A glutamate sits between leucines on an exposed strand edge of the target, a KEOPS complex subunit from Methanomassiliicoccales, and beside that strand runs a helix with a largely hydrophobic face. The binder is a 73-residue minibinder. All structures here are computed, and the effect of each change is inferred from a prediction of the interface, with nothing measured.

The target: MQASCLLELDMGSEERARTINRSLEMDNGDHARSWVEGPVLKVDCKAEGLMSLLRTIEDLMACLKVAEEITDVED

The starting binder: SKPHAAVFVLAARLGMRVAEFRYGDHVATQRDAEIVDGVPTVEMEFEDGSVETRSYTDETYAAALAELEAAEQ

Predicted structure:
């Protein structure tokens, strides 16, 4: 059974959202795509089953954490 | 517990909002999410207009995941 979700994260500014999105696009696979609307990062995830979707989201968050750490060098 | 809600709980713990969720006949959006006393509480609105609120401890989240894993085996 196919599962999908659309996730949103307010990055605080459009510049930060765009920077984070560029980092994520390098790691996006067939199961996720991302884009930016203003300061908000959007991620569309699709998987075969809820467990696979949850794993996709967990992988996304690992990638996002790394991207944020790199972006937040000054702070 | 309702296994599909695990997606909303995971998102809430990670600071993300679920703008849309789809799984079989279940289509839902997150109306609200907050952490109260360390426990995520999510408010979900379904396509038929009904609203469900769920609070998930670590234990009920783990139970939901186990139920999903069994169902998808």
């Amino acid at each position: 059974m196919q599962a999908s979700c659309l996730l949103e994260l307010d990055m605080g500014s459009e510049e930060r959202a765009r920077t984070i999105n560029r980092s994520l696009e390098m790691d996006n696979g067939d199961h996720a795509r991302s884009w930016v609307e203003g300061p908000v990062l959007k991620v569309d995830c699709k998987a075969e089953g809820l467990m696979s979707l949850l794993r996709t989201i967990e992988d996304l968050m690992a990638c996002l954490k790394v991207a944020e750490e790199i972006t937040d060098v000054e702070d | 517990s309702k296994p599909h809600a695990a997606v909303f709980v995971l998102a809430a713990r990670l600071g993300m909002r679920v703008a849309e969720f789809r799984y079989g006949d279940h289509v839902a959006t997150q109306r609200d999410a907050e952490i109260v006393d360390g426990v995520p509480t999510v408010e979900m609105e379904f396509e038929d207009g009904s609203v469900e609120t769920r609070s998930y401890t670590d234990e009920t989240y783990a139970a939901a995941l186990a139920e999903l894993e069994a169902a998808e085996q």

The binder's first strand, from Arg17 to Arg22, pairs with the backbone of target Glu8, Leu6 and Ser4. Its first helix lies across target Leu54, Ile57, Glu58 and Met61, and its second reaches target Leu50 and Met51. Every change is in the binder, and each mutant is built on the running best, initially this starting design.

The first mutant combines H4D, R17E and R22F. Binder His4 grazes target Leu50, while the two arginines make backbone hydrogen bonds to target Glu8 and Ser4. Carrying these changes, the binder is probably much weaker than the running best. Both backbone bonds survive, and Asp4 has no lasting contact. Placing an acid opposite target Glu8 may be costly, though its share cannot be separated out.

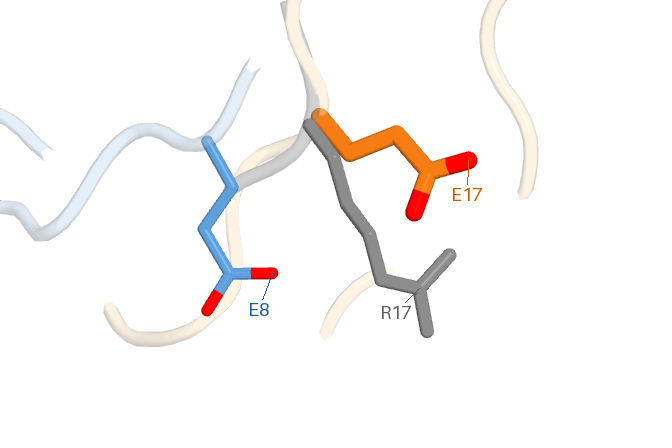
R17E beside target Glu8, with the old side chain gray, the new one orange and the target's residues blue. Each close-up shows one of several predicted models, with close polar atoms joined by dashes; only those that persist from model to model count as bonds in the text.

Next come A19E, R22N and G24M. Binder Ala19 rests against target Leu6 and Glu8, Arg22 pairs with target Ser4, and loop residue Gly24 skims the target's N-terminus. This variant is predicted to lose affinity. The strand stays paired and Met24 meets target Met1, but Glu19 lies close to target Glu8, suggesting charge repulsion.

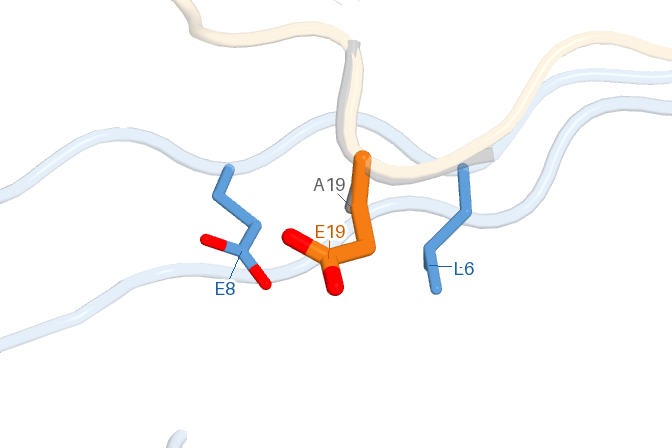
A19E with target Leu6 and Glu8.

A19L alters the same alanine, alongside Y61F and L65M in the second helix, where both old residues lightly touch target Leu54. It would seem that these changes leave predicted affinity about where it was, and they are not kept. Leu19 retains the alanine's contacts, Phe61 has no stable partner, and Met65 settles against target Met51 and Leu54. Position 19 apparently has room for a larger neutral side chain.

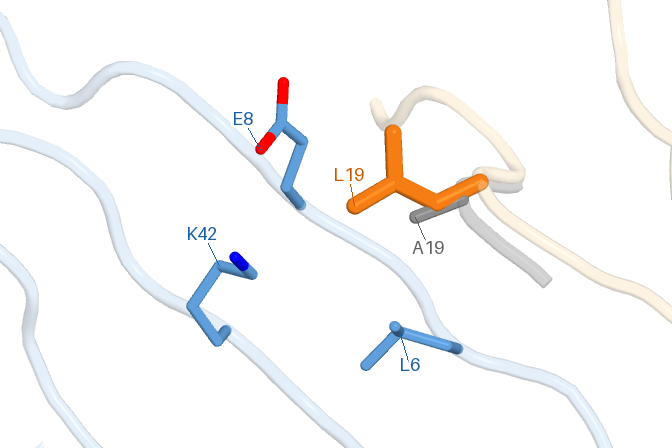
A19L with target Leu6, Glu8 and Lys42.

A11Q, R17K and F21M replace a helix alanine near target Leu7, the arginine paired with target Glu8, and a strand phenylalanine lying on target Leu50 and Leu53. Modelled binding is worse than that of the running best. Met21 reaches target Cys5 and Leu53, but Lys17 loses the backbone bond, and binder Ala6 and Val7 leave target Leu54. A new salt bridge from binder Arg13 to target Glu58 seems not to compensate.

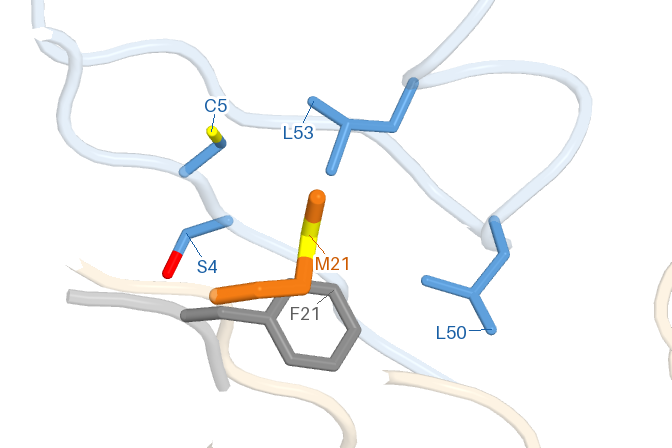
F21M among target Cys5, Leu50 and Leu53.

F21M appears again with R22E and Y23D, at the end of the strand where binder Tyr23 covers target Met1, Ala3 and Leu50. Here's what the trio does in the prediction: it lowers affinity. Met21 touches only target Cys5, Glu22 keeps its backbone bond, and Asp23 misses target Ala3. A small acid is plausibly a poor substitute for a ring on this nonpolar patch.

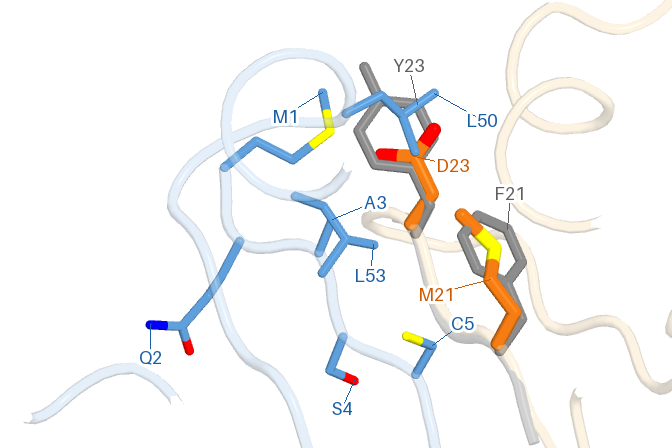
Y23D and F21M with target Met1, Ala3, Cys5, Leu50 and Leu53.

P3D, M16R and R17K involve a proline just reaching target Leu50, a loop methionine nestled among target Leu7, Glu8, Leu9 and Leu60, and the paired arginine after it. With these, the binder is predicted to be about as strong as the running best, which stays. Arg16 and Lys17 keep only glancing contacts, and the binder shifts, bringing its Asp3, Ala6, Val7 and Leu10 onto target Leu50. The new packing may offset what the loop gives up.

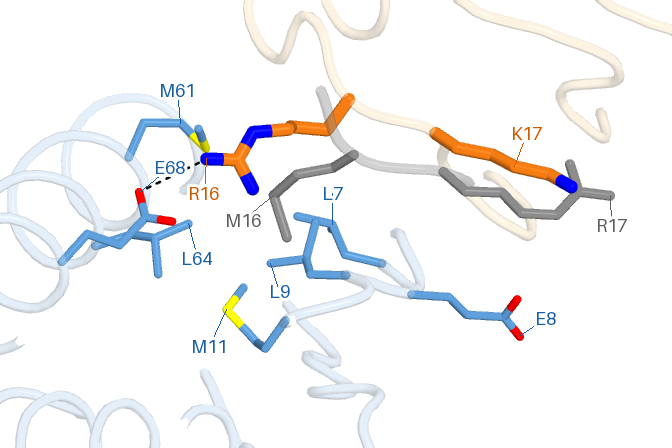
M16R and R17K near target Leu7, Glu8 and Leu9.

L14I acts alone on a first-helix leucine that leans on target Met61. The L14I variant is expected to roughly keep the affinity of the running best, and is not carried forward. Ile14 meets the same methionine, so either aliphatic shape seems to serve.

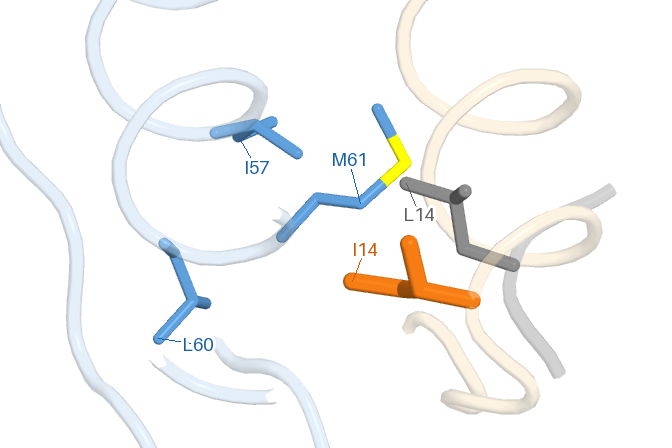
L14I with target Ile57, Leu60 and Met61.

A6G, R22Y and Y23E take away a helix methyl group on target Leu54, the arginine opposite target Ser4, and the tyrosine over the target's N-terminus. These appear to leave computed affinity lower. Tyr22 stays paired, but Gly6 hardly reaches target Leu54 and Glu23 holds only target Met1. Lost hydrophobic cover is a likely cause, and glycine may also loosen the helix.

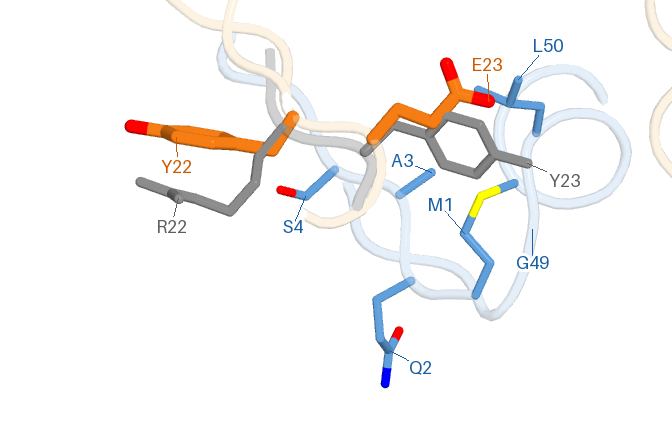
Y23E and R22Y with target Met1, Ala3, Ser4 and Leu50.

P3A and L65V now accompany F21M. Binder Pro3 brushes target Leu50, Leu65 brushes target Met51 and Leu54, and Phe21 sits on target Leu50 and Leu53. Predicted binding after these changes is better, and this becomes the running best. Binder Ala3 and Val65 turn those light touches into packing, while Met21 moves to target Cys5, although binder Ala6 and Val7 ease off target Leu54. Smaller side chains may let the helices seat differently, but no single change can take the credit.

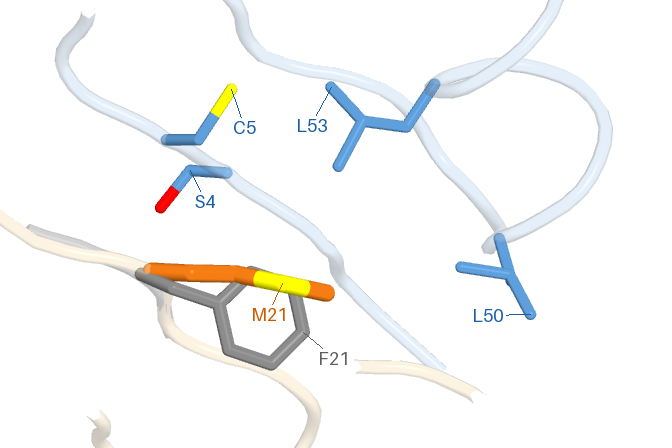
F21M with target Ser4, Cys5, Leu50 and Leu53.

On that background come A6L, L10G and E72W. Binder Ala6 now only skims target Leu54, Leu10 lies on target Ile57 and Glu58, and Glu72 hydrogen-bonds to the backbone of target Leu50 and Met51. Carrying all three, the binder is predicted to be weaker. Leu6 gains nothing, and Gly10 and Trp72 lose their hold. Glu72 probably caps the free amides at the start of the target helix, which tryptophan cannot do.

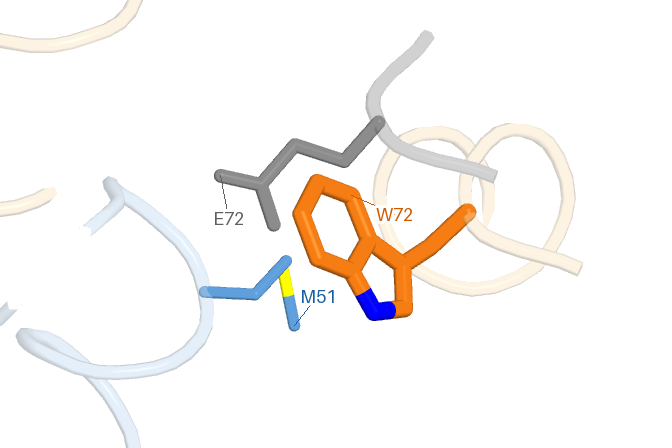
E72W near target Met51, with the old binder laid onto the new pose.

A6P changes only that alanine at the edge of target Leu54, early in the binder's first helix. The A6P variant is predicted to gain affinity and becomes the running best. Pro6 presses on target Leu54, and binder Val7 picks up target Leu54 and Ile57. Proline is often tolerated in a helix's first turn, and its compact ring may supply a fit that glycine and leucine did not.

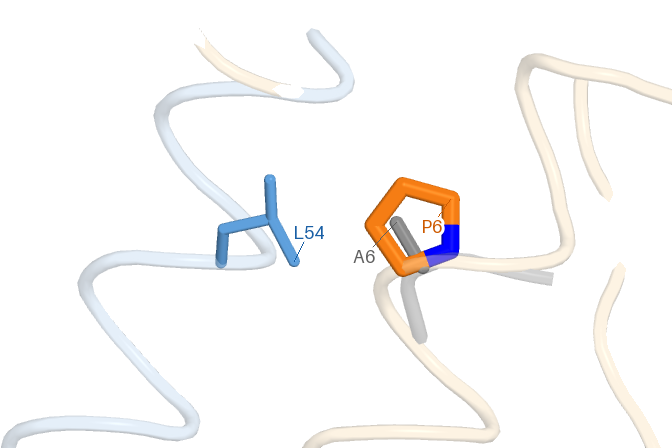
A6P beside target Leu54.

M16R, A19W and E72M alter the loop contact with target Leu7 through Leu9, the alanine over target Leu6 and Glu8, and the helix-capping glutamate. It would seem that they leave predicted affinity far lower. The binder cannot be placed reliably, so there are no new contacts to interpret. M16R was tolerated in other company, which argues against blaming it alone.

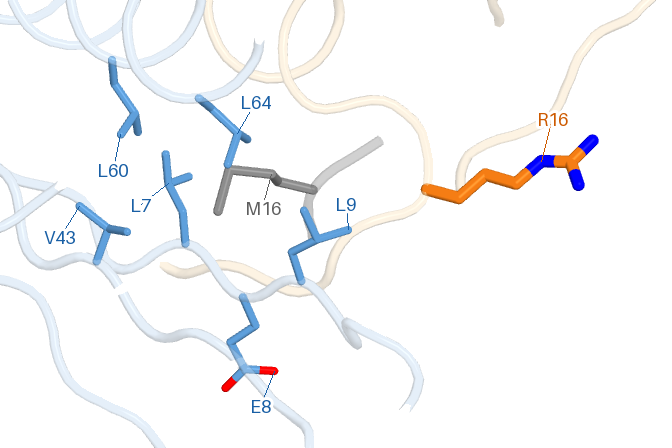
M16R laid onto the earlier design's pose, near target Leu7, Leu9, Val43 and Leu60.

H4F, T29N and P40V fall in the binder's first helix, second strand and third strand, and none of the old residues touches the target consistently. Computed binding is better than that of the running best, so all three are carried forward. Phe4 lands on target Leu50, binder Val7 and Met21 gain target Leu53, and Asn29 and Val40 stay out of the interface. The added aromatic contact is the simplest explanation, though the other two could act through the fold.

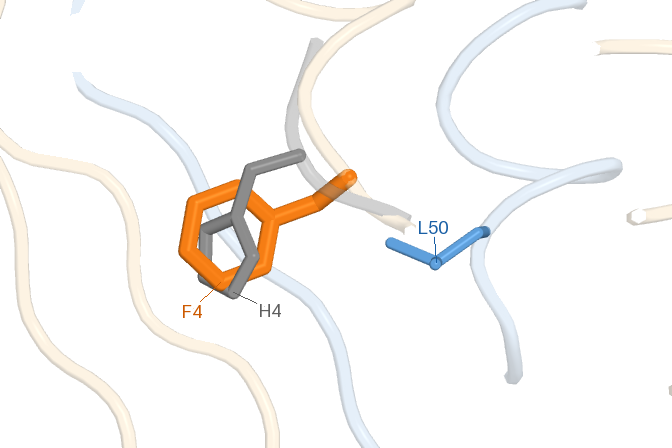
H4F beside target Leu50.

Y23D is now tried alone, removing the ring that spans target Met1, Ala3 and Leu50. Here's what it does to this binder: it lowers predicted affinity. Asp23 keeps the latter two contacts but loses target Met1, and binder Val7 and Met21 come off target Leu53. The tyrosine seems both to cover its own patch and to steady the packing nearby.

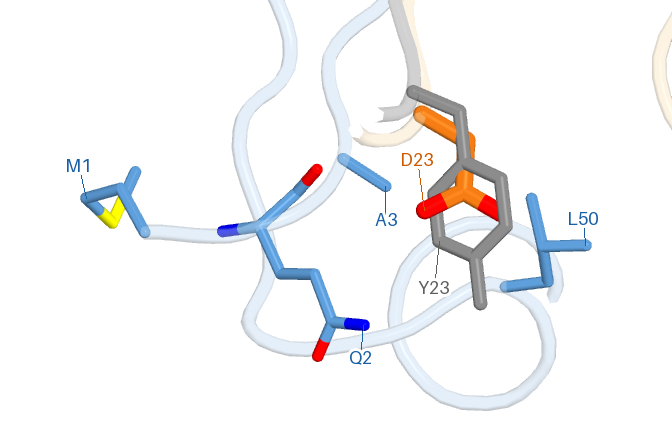
Y23D with target Met1, Gln2, Ala3 and Leu50.

G15Y, M16W and V18S cluster where the binder's loop enters its first strand. Gly15 grazes target Glu8 and Leu9, while Met16 and Val18 share target Leu7. With these changes, the binder is expected to be far weaker than the running best. None of the new residues keeps a stable contact, the binder shifts, and its Pro6 leaves target Leu54. The turn may not accommodate two large rings, and serine offers little to a leucine.

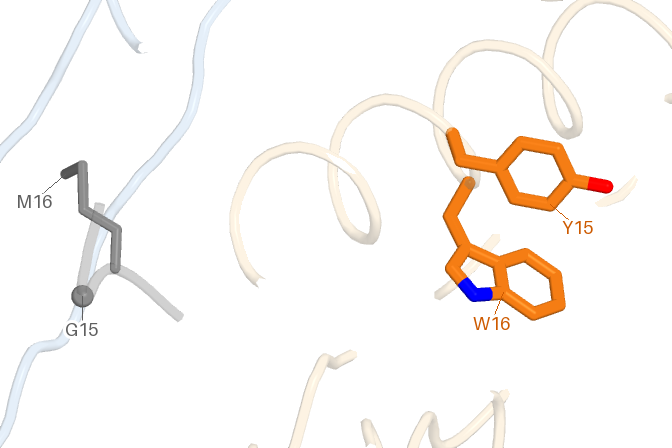
M16W and G15Y, with the old binder laid onto the new pose and no target residue near enough to draw.

V18M, R22I and E69V replace the valine on target Leu7, the arginine paired with target Ser4, and a second-helix glutamate resting on target Met51. This variant is predicted to lose a great deal of affinity. No dependable binding arrangement emerges, so contacts cannot explain the loss.

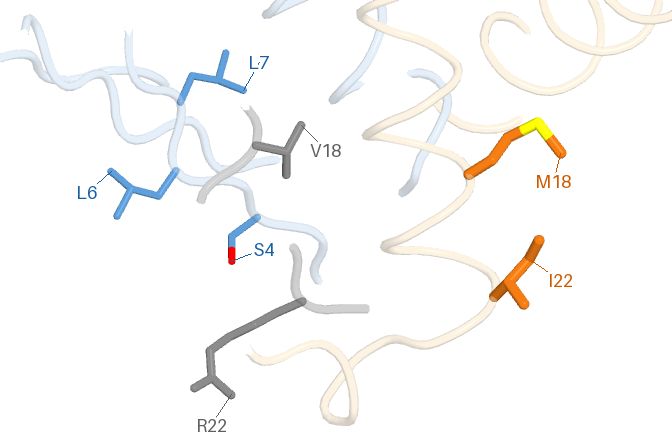
R22I and V18M laid onto the earlier design's pose, with target Ser4, Leu6 and Leu7.

V18L, Y23A and E72S affect the same valine, the tyrosine on the target's N-terminus, and the glutamate bonded to the start of the target helix. Together they appear to leave modelled affinity much lower. The binder moves, and all three positions disengage. Shortening the tyrosine and glutamate plausibly removes neighbouring anchors around target Leu50, while leucine may suit the strand less well than valine.

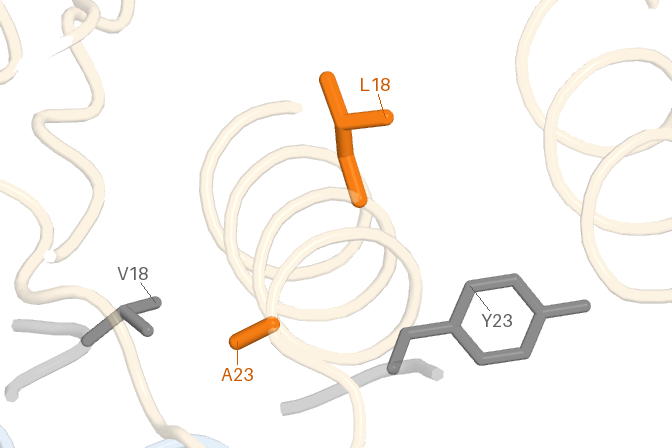
Y23A and V18L, with the old binder laid onto the new pose and no target residue within drawing range.

R22D, Y23R and E69D revisit the binder residues facing target Ser4, the patch around target Ala3, and target Met51. Predicted binding afterwards is far worse than that of the running best. The binder's placement is too uncertain to read contacts from, although a charge at position 23 has accompanied losses before.

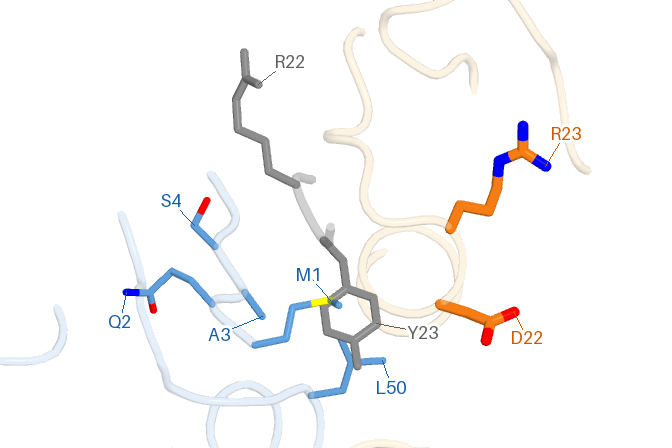
Y23R and R22D laid onto the earlier design's pose, with target Met1, Ala3, Ser4 and Leu50.

The best design overall is the mutant that added H4F, T29N and P40V to the earlier P3A, F21M, L65V and A6P. It is predicted to bind far better than the start, with a confidently modelled interface.

Its sequence: SKAFAPVFVLAARLGMRVAEMRYGDHVANQRDAEIVDGVVTVEMEFEDGSVETRSYTDETYAAAVAELEAAEQ

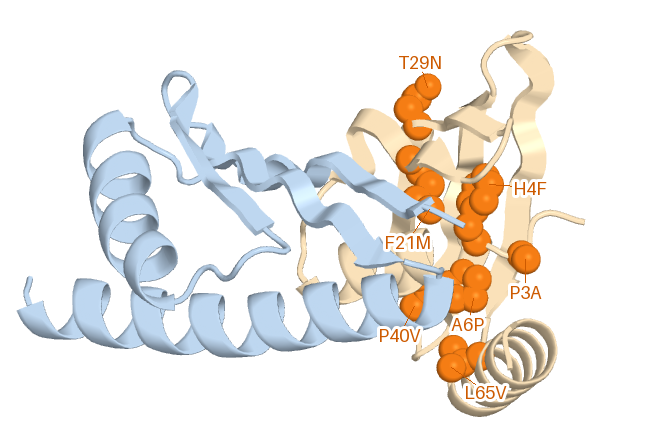
The whole final complex, with the target pale blue, the binder pale orange and side chains that differ from the start as orange spheres.

The predictions favor a binder that pairs a strand with target Ser4, Leu6 and Glu8 and covers the adjacent helix with nonpolar side chains. Along that binder strand and its loop, they favor Met16 and Val18 against target Leu7, Arg17 forming a salt bridge to target Glu8, alanine or leucine at 19, and Tyr23 across target Met1, Ala3 and Leu50. Binder Met21 fits against target Leu53, though it appears in both gains and losses. Every mutant replacing binder Arg22 fares worse, but always with other changes, and its backbone bond does not explain why.

On the binder's helices, the predictions favor Pro6 on target Leu54, which has the support of an isolated change. Around it sit Phe4 on target Leu50, Val7 and Leu10 along the target helix, leucine or isoleucine at 14 on target Met61, and Val65 and Leu68 around target Met51, with Glu72 accepting hydrogen bonds from the target backbone. The clearest thing to avoid is an acid in place of binder Tyr23. On the less direct evidence of combined changes, the predictions also disfavor acids at binder positions 17 and 19 near target Glu8, glycine in the first helix, bulky aromatics in the loop at 15 and 16, and replacing Val18 or Glu72.